# Designing a nanobody against a Turicibacter DUF5348 protein

A binding site built largely from beta strands poses a mixed chemical problem. On this DUF5348 domain-containing protein from Turicibacter, tyrosine rings and aliphatic side chains lie among histidines, asparagines and backbone groups. A binder has to cover the greasy parts while offering hydrogen bonds to the polar groups it hides from water.

Target sequence: MLTLRYNPASERYDCYDNGEYVSTLTCGTRFNLYADDEDIFVAGRIEHHNVNGYYFICHEGYVTYLYSEMQGTLS

Starting nanobody: QVQLQESGGGLVQAGGSLRLSCAASGRLGKNTILGWYRQAPGKERELVATISMINVTNYADSVRGRFTIARDNAKNTVYLQMNSLNPEDTAVYYCNAKVMILETDETENYWGQGTQVTVSS

Modelled complex:
């Protein structure tokens, strides 16, 4: 399970596995977002919006902002 | 085009609870983020909580663990349950919808008129 951490220097979200850097999310990166209130994974991808920065969009087209400490897996 | 109407504000004693409601008119699209903001006199408007259409939530640190945001999709309504209220929570609370326009890289913001919450000591 990866954890997202916002990096202000790059203005991007980095993925960490148990505290160890794995990768940085970029446009088109496929991602399975853990929705902890629902206890499910939602498949989708990372994209970029000029006003809101990087965001997640699921396959069904629903959007959410990214936050530090969000969890998920790379596809 | 979204119109928002808040309700549920009022006067409550410290330690008490209130539930705010925000009814949305018009269709909420997949790219909409709903939220609650608040503004105390002489202070800037600040984020309280947000929720996406897939129920991903975020909270300001000052309310985390005391406030809960939730949606009722059938009623097109977002709620803010406020527990363990203290006088520092006194503010006008605003419902907000942010619509990300993916084609033009723009964001539309819709605001309610606000509802007063007053917490007495």
């Amino acid at each position: 399970m990866l954890t997202l951490r916002y990096n202000p220097a790059s203005e991007r979200y980095d993925c960490y596995d148990n505290g160890e850097y794995v990768s940085t999310l970029t446009c088109g990166t496929r991602f399975n977002l853990y929705a902890d209130d629902e206890d499910i994974f939602v498949a989708g991808r990372i994209e970029h919006h000029n006003v809101n920065g990087y965001y997640f969009i699921c396959h069904e087209g629903y959007v959410t902002y990214l936050y530090s400490e969000m969890q998920g897996t790379l596809s | 085009q979204v119109q928002l109407q808040e309700s549920g504000g009022g006067l409550v004693q410290a330690g008490g609870s209130l539930r705010l409601s925000c009814a949305a008119s018009g269709r909420l699209g997949k790219n909409t983020i709903l939220g609650w903001y608040r503004q105390a006199p002489g202070k800037e408007r600040e984020l309280v909580a947000t929720i996406s259409m897939i129920n991903v939530t975020n909270y300001a640190d000052s309310v985390r663990g005391r406030f809960t945001i939730a949606r009722d999709n059938a009623k097109n309504t977002v709620y803010l349950q406020m527990n363990s209220l203290n006088p520092e929570d006194t503010a006008v609370y605003y419902c907000n919808a942010k619509v990300m326009i993916l084609e033009t890289d723009e964001t539309e913001n819709y605001w309610g008129q606000g509802t007063q919450v007053t917490v007495s000591s």

Residues were numbered sequentially along each chain, not by an antibody scheme. At the start, the nanobody's CDR1 loop lay along the target strand around Val63, CDR2 met target Tyr62, Thr64 and Tyr67, and CDR3 reached the region around target His49. Each candidate was made from, and compared with, the baseline, meaning the best design so far. All structures and binding effects were computed rather than measured, so they may be mistaken.

1. Changing Met100 to Tyr in CDR3 gave a poorer predicted binder. The ring touched the same target residues as methionine: His49, Asn52, Tyr55, Val63 and Tyr65. Binder Lys98 even gained a hydrogen bond to Tyr65, so the contacts did not explain the loss, though a flexible chain may fit here more comfortably.

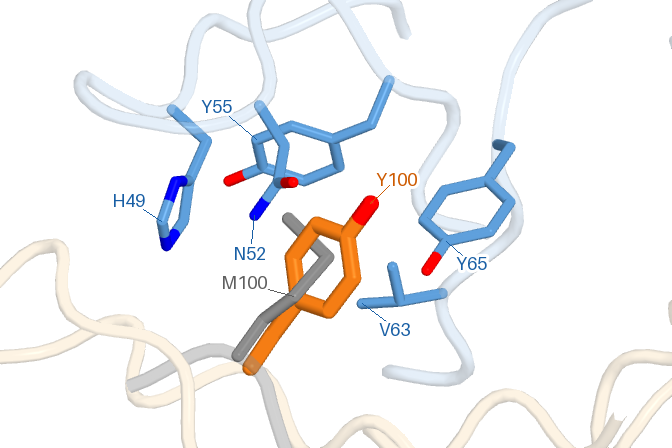
Met100 to Tyr, with the old side chain gray, the new one orange, and target His49, Asn52, Tyr55, Val63 and Tyr65 blue. Only one of the repeated predictions is pictured each time, with dashes for its possible hydrogen bonds; the text follows the consensus of the predictions, so the two can differ.

2. Ile54 to Met in CDR2 left predicted binding about the same. Methionine kept the contact with target Tyr62 and also reached the target's Phe56 and Thr64. One hydrophobic side chain apparently served as well as the other, and isoleucine stayed.

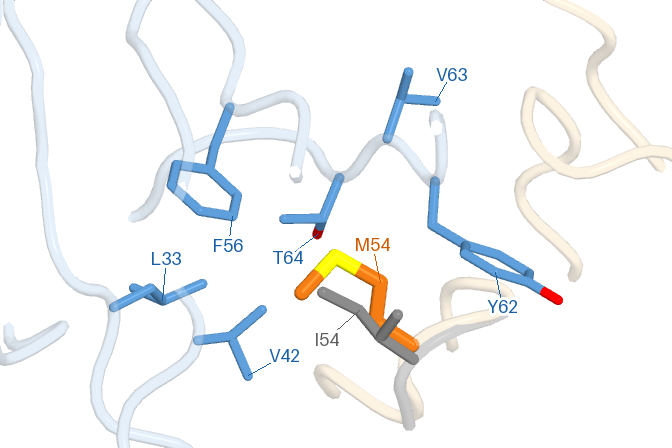
Ile54 to Met beside target Phe56, Tyr62 and Thr64.

3. With Leu102 to Tyr in CDR3, the nanobody was predicted to bind more weakly. Both side chains rested against target Tyr55, leaving no clear cause in the contacts. The larger, more polar ring may have matched that surface less well.

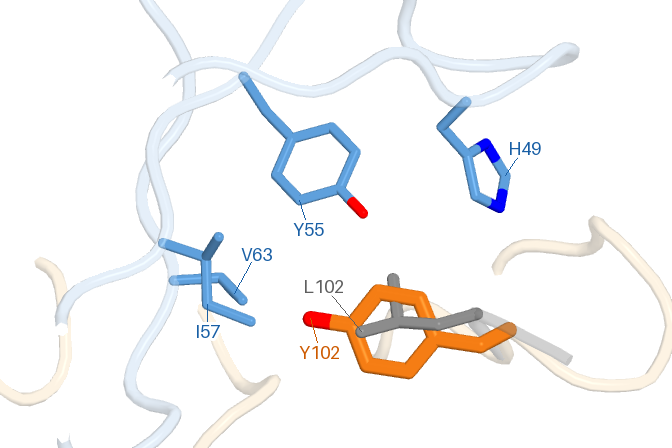
Leu102 to Tyr near target His49, Tyr55, Ile57 and Val63.

4. Glu106 to Asp in CDR3 made little difference to predicted binding and was not kept. Either residue hydrogen-bonded to target His49 through its own backbone, which probably explains why a shorter side chain was tolerated.

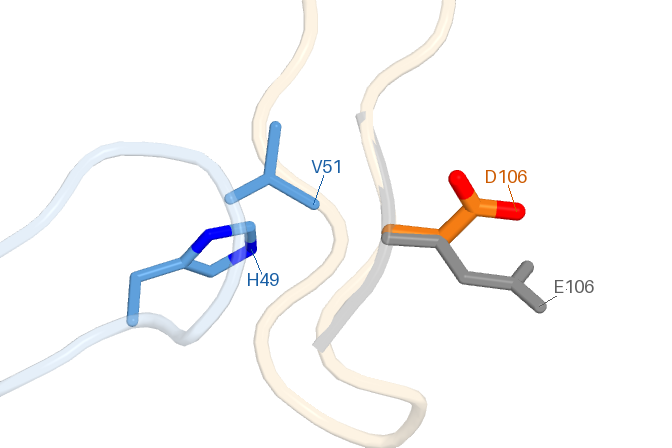
Glu106 to Asp with target His49 and Val51.

5. Asn58 to Arg in CDR2 produced a comparable predicted binder, and the baseline stood. Arginine still lay against target Tyr67, which lost a hydrogen bond to binder Thr50 but gained one to the backbone of binder Thr57. These changes may have roughly cancelled.

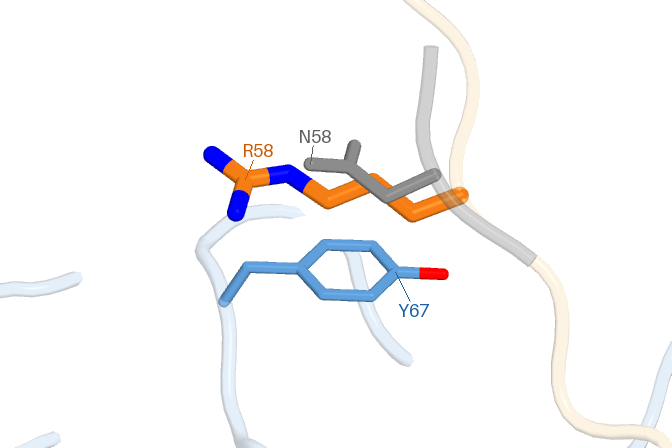
Asn58 to Arg next to target Tyr67.

6. Ser52 to Met in CDR2 made the nanobody far less likely to bind, by the model. The small serine had sat against target Thr64. The candidate could not be placed reliably on the target, so its contacts were unknown, but a lack of room for methionine is a plausible cause.

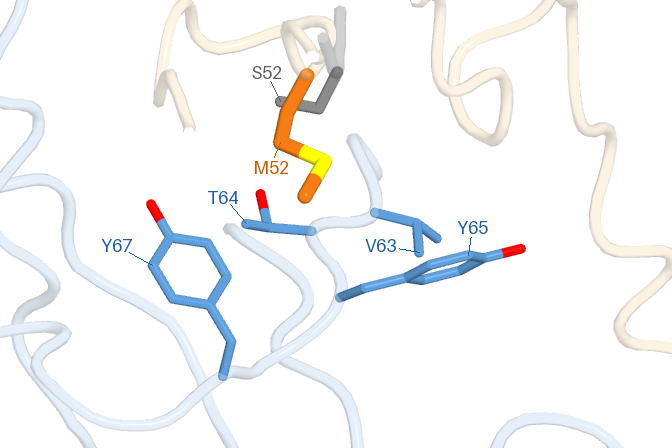
Ser52 to Met with target Val63, Thr64, Tyr65 and Tyr67.

7. Glu106 to Pro in CDR3 was predicted to destabilize the complex. The backbone hydrogen bond to target His49 disappeared, and neighboring binder Asp105 lost part of its hold on target Asn50. Proline lacks a backbone NH and restricts the chain's shape, either of which could have unsettled this stretch.

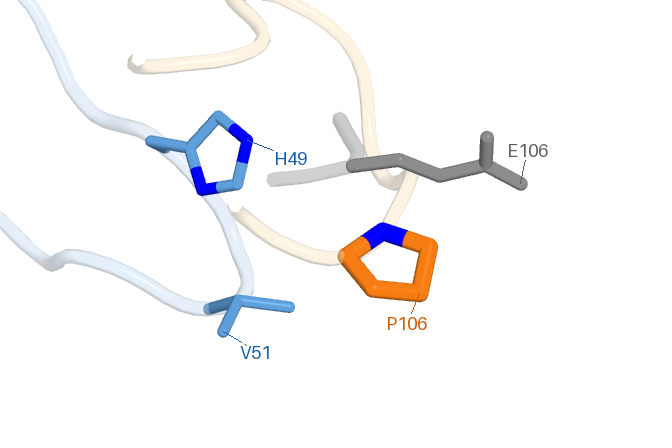
Glu106 to Pro beside target His49 and Val51.

8. With Lys98 to Asn in CDR3, the nanobody was predicted to bind more tightly. Lysine had only grazed target Tyr65, whereas asparagine hydrogen-bonded to it, suggesting that the short amide was better placed. Elsewhere, binder Ile33 gained contact with target Thr64, and binder Thr107 lost its hydrogen bond to target Asn52. This candidate became the baseline.

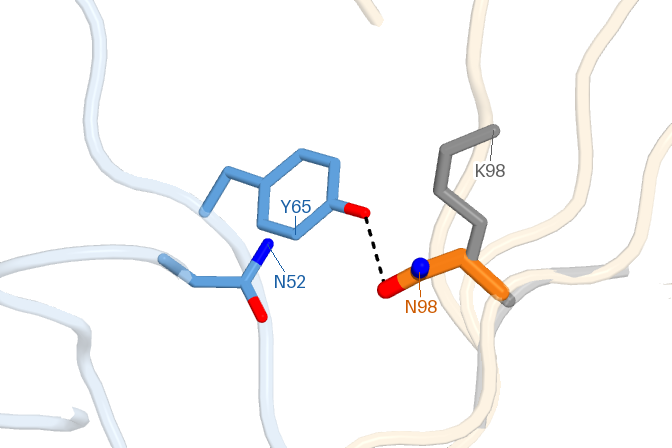
Lys98 to Asn with target Asn52 and Tyr65.

9. Ile54 to Gln in CDR2 gave a much poorer predicted binder. Glutamine stayed against target Tyr62 and traded the target's Phe56, which isoleucine touched in this baseline, for Val42. Since methionine had been tolerated, the likely problem was polarity: an amide gives up water for little return among hydrophobic neighbors.

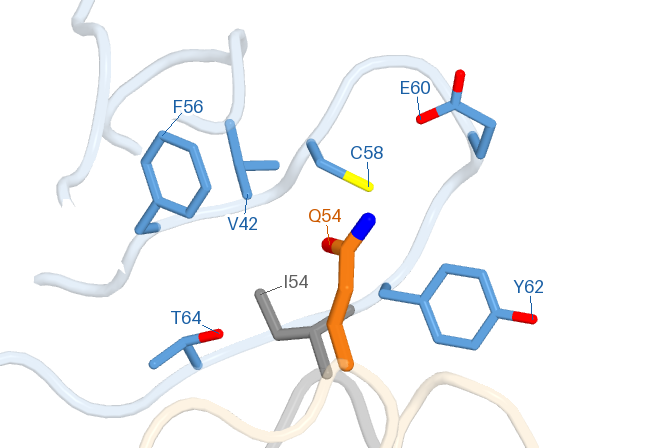
Ile54 to Gln among target Val42, Phe56 and Tyr62.

10. Asn31 to Leu in CDR1 left the complex's predicted stability essentially unchanged and was not adopted. Leucine made fuller contact with target Val63, but binder Met100 and Leu102 lost touch with target Tyr65 and Tyr55, respectively, perhaps offsetting that gain.

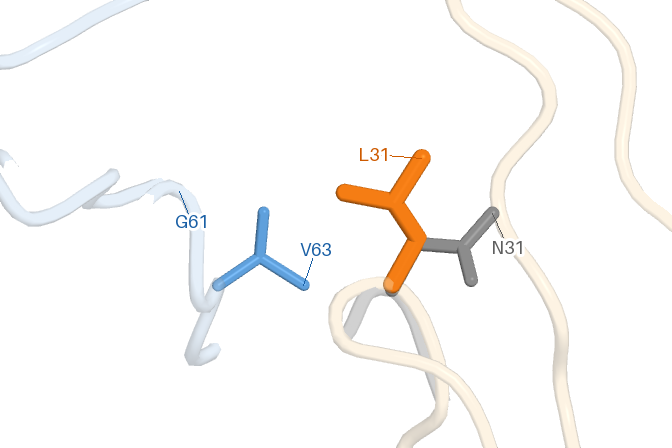
Asn31 to Leu near target Gly61 and Val63.

11. Met53 to Ser in CDR2 was predicted to destabilize the complex severely. Both residues touched target Tyr62, so the contacts alone did not account for the drop. Methionine's long nonpolar chain probably covered the ring in a way that serine could not.

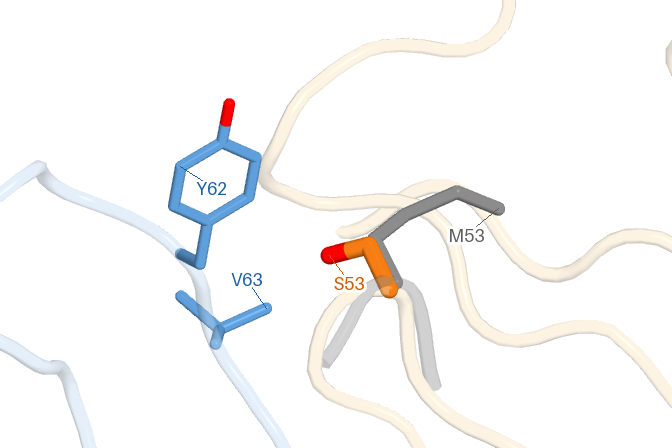
Met53 to Ser beside target Tyr62 and Val63.

12. Asn58 to Ile in CDR2, together with Glu106 to Ser in CDR3, yielded a poorer predicted binder. Isoleucine touched target Tyr65 as well as Tyr67, and serine preserved the backbone bond to target His49. However, binder Thr50 lost its hydrogen bond to Tyr67, and binder Met100 and Ile101 lost their links to His49. Those losses may have mattered, but neither substitution could be blamed alone.

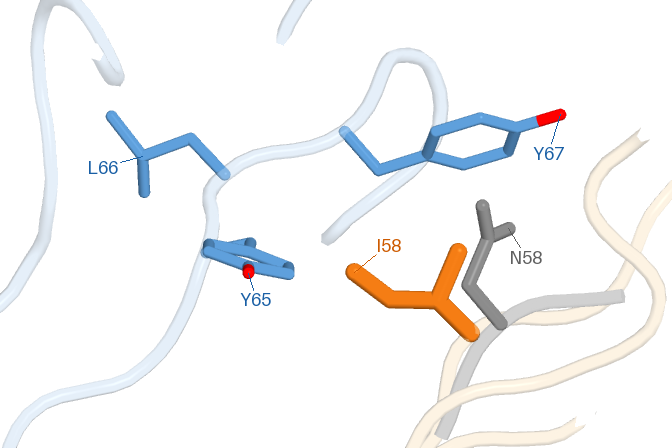
Asn58 to Ile with target Tyr65, Leu66 and Tyr67.

13. A candidate combining Lys30 to Val in CDR1 with Asn98 to Met in CDR3 was predicted to bind more weakly. Valine kept the contacts along target Gly61, Tyr62 and Val63 but lost lysine's hydrogen bond to the backbone of target Glu60. Methionine touched target Tyr65 without hydrogen-bonding to it. Either missing bond could have contributed.

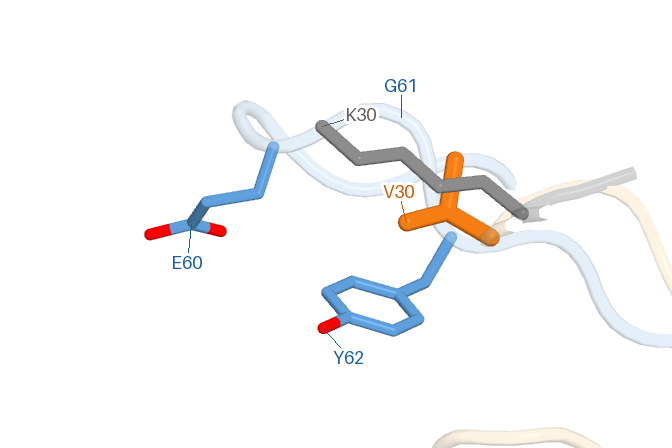
Lys30 to Val alongside target Glu60, Gly61 and Tyr62.

14. Pairing Asn98 to Arg with Glu106 to Ser, both in CDR3, made binding less likely, by the model. Arginine hydrogen-bonded to target Asn52 as well as Tyr65, and serine retained the backbone bond to target His49. Binder Thr107 regained its bond to Asn52 but left target Val51, while binder Ile33 left target Thr64. Extra hydrogen bonds thus did not guarantee a gain, and the substitutions' separate effects remained unresolved.

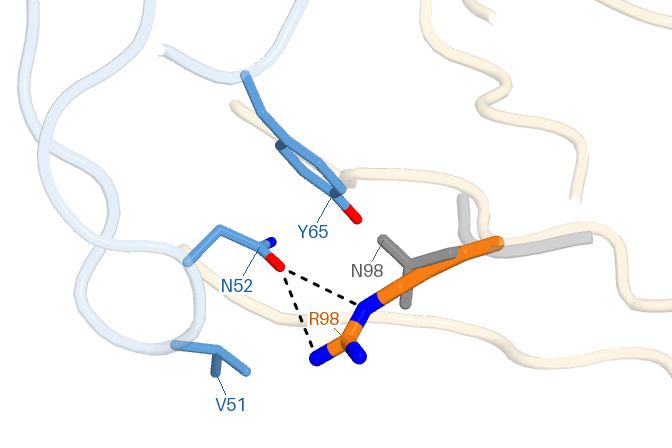
Asn98 to Arg near target Val51, Asn52 and Tyr65.

15. Thr107 to Asp in CDR3 gave a better predicted binder and was carried forward. Aspartate touched target Val51 just as threonine had, while binder Met100 lost contact with target Tyr65 and binder Ile101 lost its backbone bond to target His49. The contacts did not explain the improvement, although the added negative charge may have played a part.

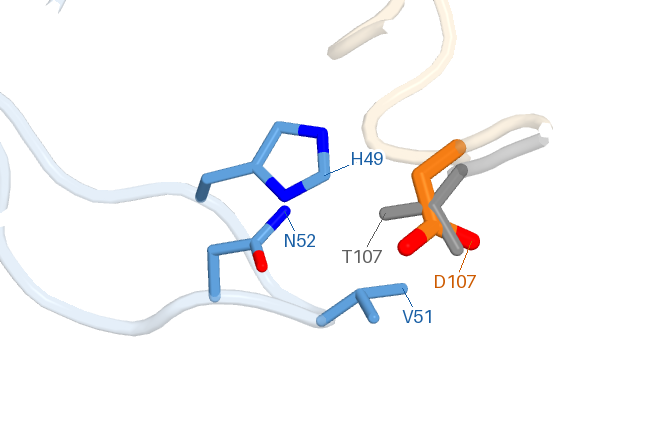
Thr107 to Asp with target His49, Val51 and Asn52.

16. Val56 to Phe in CDR2 and Asp105 to Gln in CDR3 were together predicted to stabilize the complex, and both entered the baseline. Valine had touched only target Thr64, whereas the ring also reached target Leu33, Tyr34, Ala35, Val42 and Met70. Glutamine stayed against target His49 and Asn50, keeping the hydrogen bond to the latter's backbone but not its side chain. Binder Asn55 lost its bond to target Glu38. Covering the largely hydrophobic patch is an attractive explanation, but neither substitution was tested alone.

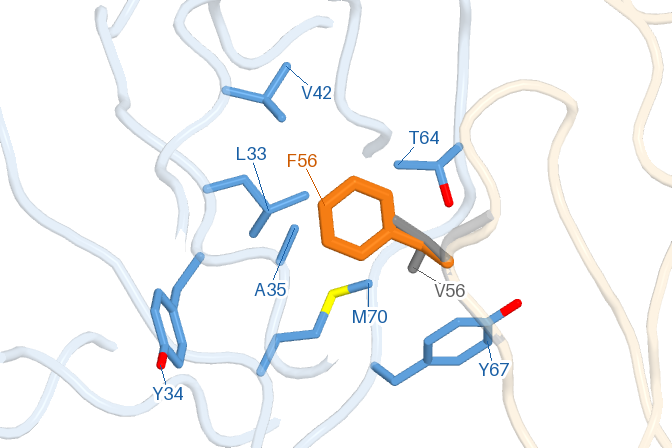
Val56 to Phe among target Leu33, Tyr34, Ala35, Val42, Thr64 and Met70.

17. After the substitution of Asp107 to Leu in CDR3, the nanobody was predicted to bind more weakly. Leucine kept the contact with target Val51 and added one with target His49. Aspartate had now outperformed both threonine and leucine, suggesting that charge or polarity counted for more here than nonpolar contact.

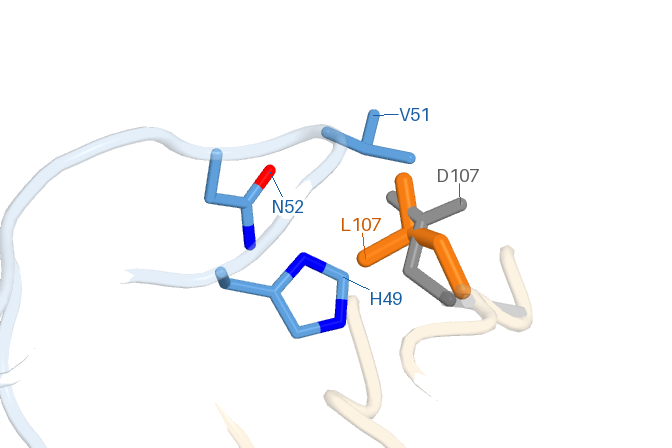
Asp107 to Leu beside target His49, Val51 and Asn52.

18. Met100 to Arg in CDR3 produced a far poorer predicted binder. Arginine hydrogen-bonded to target His49 and the backbone of target Val51 and touched target Tyr65, but gave up methionine's contacts with target Asn52, Tyr55 and Val63. The new bonds probably could not repay the lost packing and the cost of partly burying a charge.

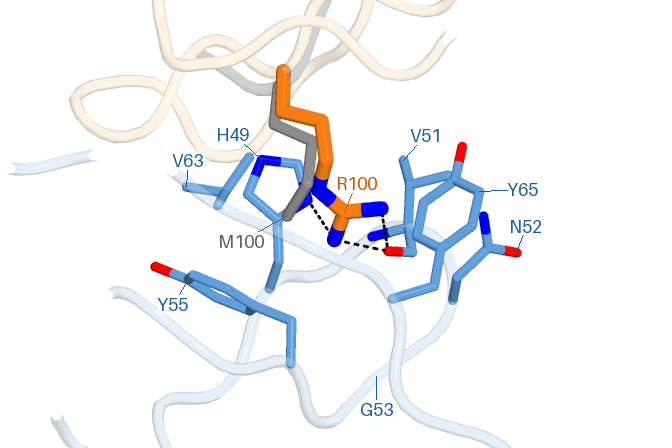
Met100 to Arg amid target His49, Val51, Asn52, Tyr55, Val63 and Tyr65.

19. Lys30 to Arg in CDR1 left the nanobody about as likely to bind, by the model, so lysine stayed. Arginine reproduced the hydrogen bond to the backbone of target Glu60, the contacts with target Gly61 and Tyr62, and the backbone pairing with target Val63. Either long, basic side chain seemed able to do this job.

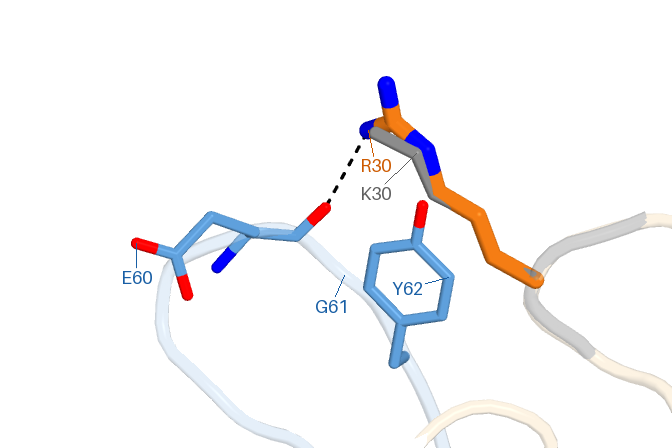
Lys30 to Arg alongside target Glu60, Gly61 and Tyr62.

The best design overall was candidate 16, which carried Val56 to Phe, Lys98 to Asn, Asp105 to Gln and Thr107 to Asp. It was a far better predicted binder than the starting nanobody, and its interface was modelled with confidence.

Final sequence: QVQLQESGGGLVQAGGSLRLSCAASGRLGKNTILGWYRQAPGKERELVATISMINFTNYADSVRGRFTIARDNAKNTVYLQMNSLNPEDTAVYYCNANVMILETQEDENYWGQGTQVTVSS

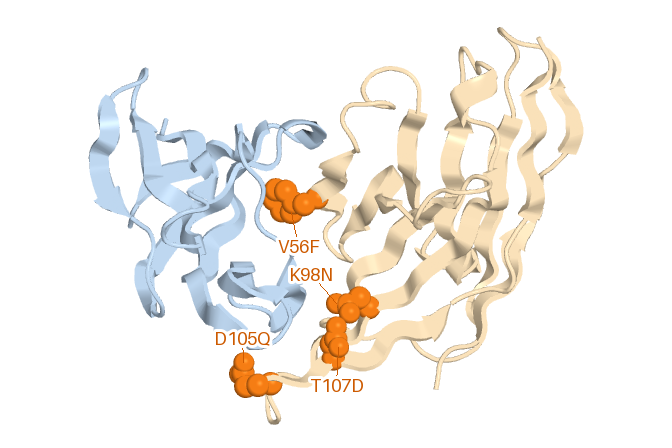
The whole final complex, with the target pale blue, the binder pale orange and the side chains that differ from the start shown as orange spheres.

Against this target, the predictions favored hydrophobic side chains at the heart of the interface: binder Met53 and either Ile or Met at 54 against target Tyr62, binder Met100 among target His49, Tyr55 and Val63, and binder Leu102 against Tyr55. They also favored binder Phe56 on the patch around target Leu33 and Met70, though only its combination with binder Gln105 was tested.

Around that core, the predictions favored specific polar groups. Binder Asn98 hydrogen-bonded to target Tyr65 and, in the final complex, Asn52. Lys or Arg at binder position 30 reached the backbone of target Glu60, Asp was preferred at 107, and Glu or Asp at 106 preserved the backbone bond to target His49.

The binder changes to avoid, by the model, were bulk at 52, polar replacements at 53 or 54, arginine at 100, tyrosine at 100 or 102, proline at 106 and leucine at 107. Matching each side chain's size and polarity to its surroundings was a better guide to predicted binding than simply adding contacts.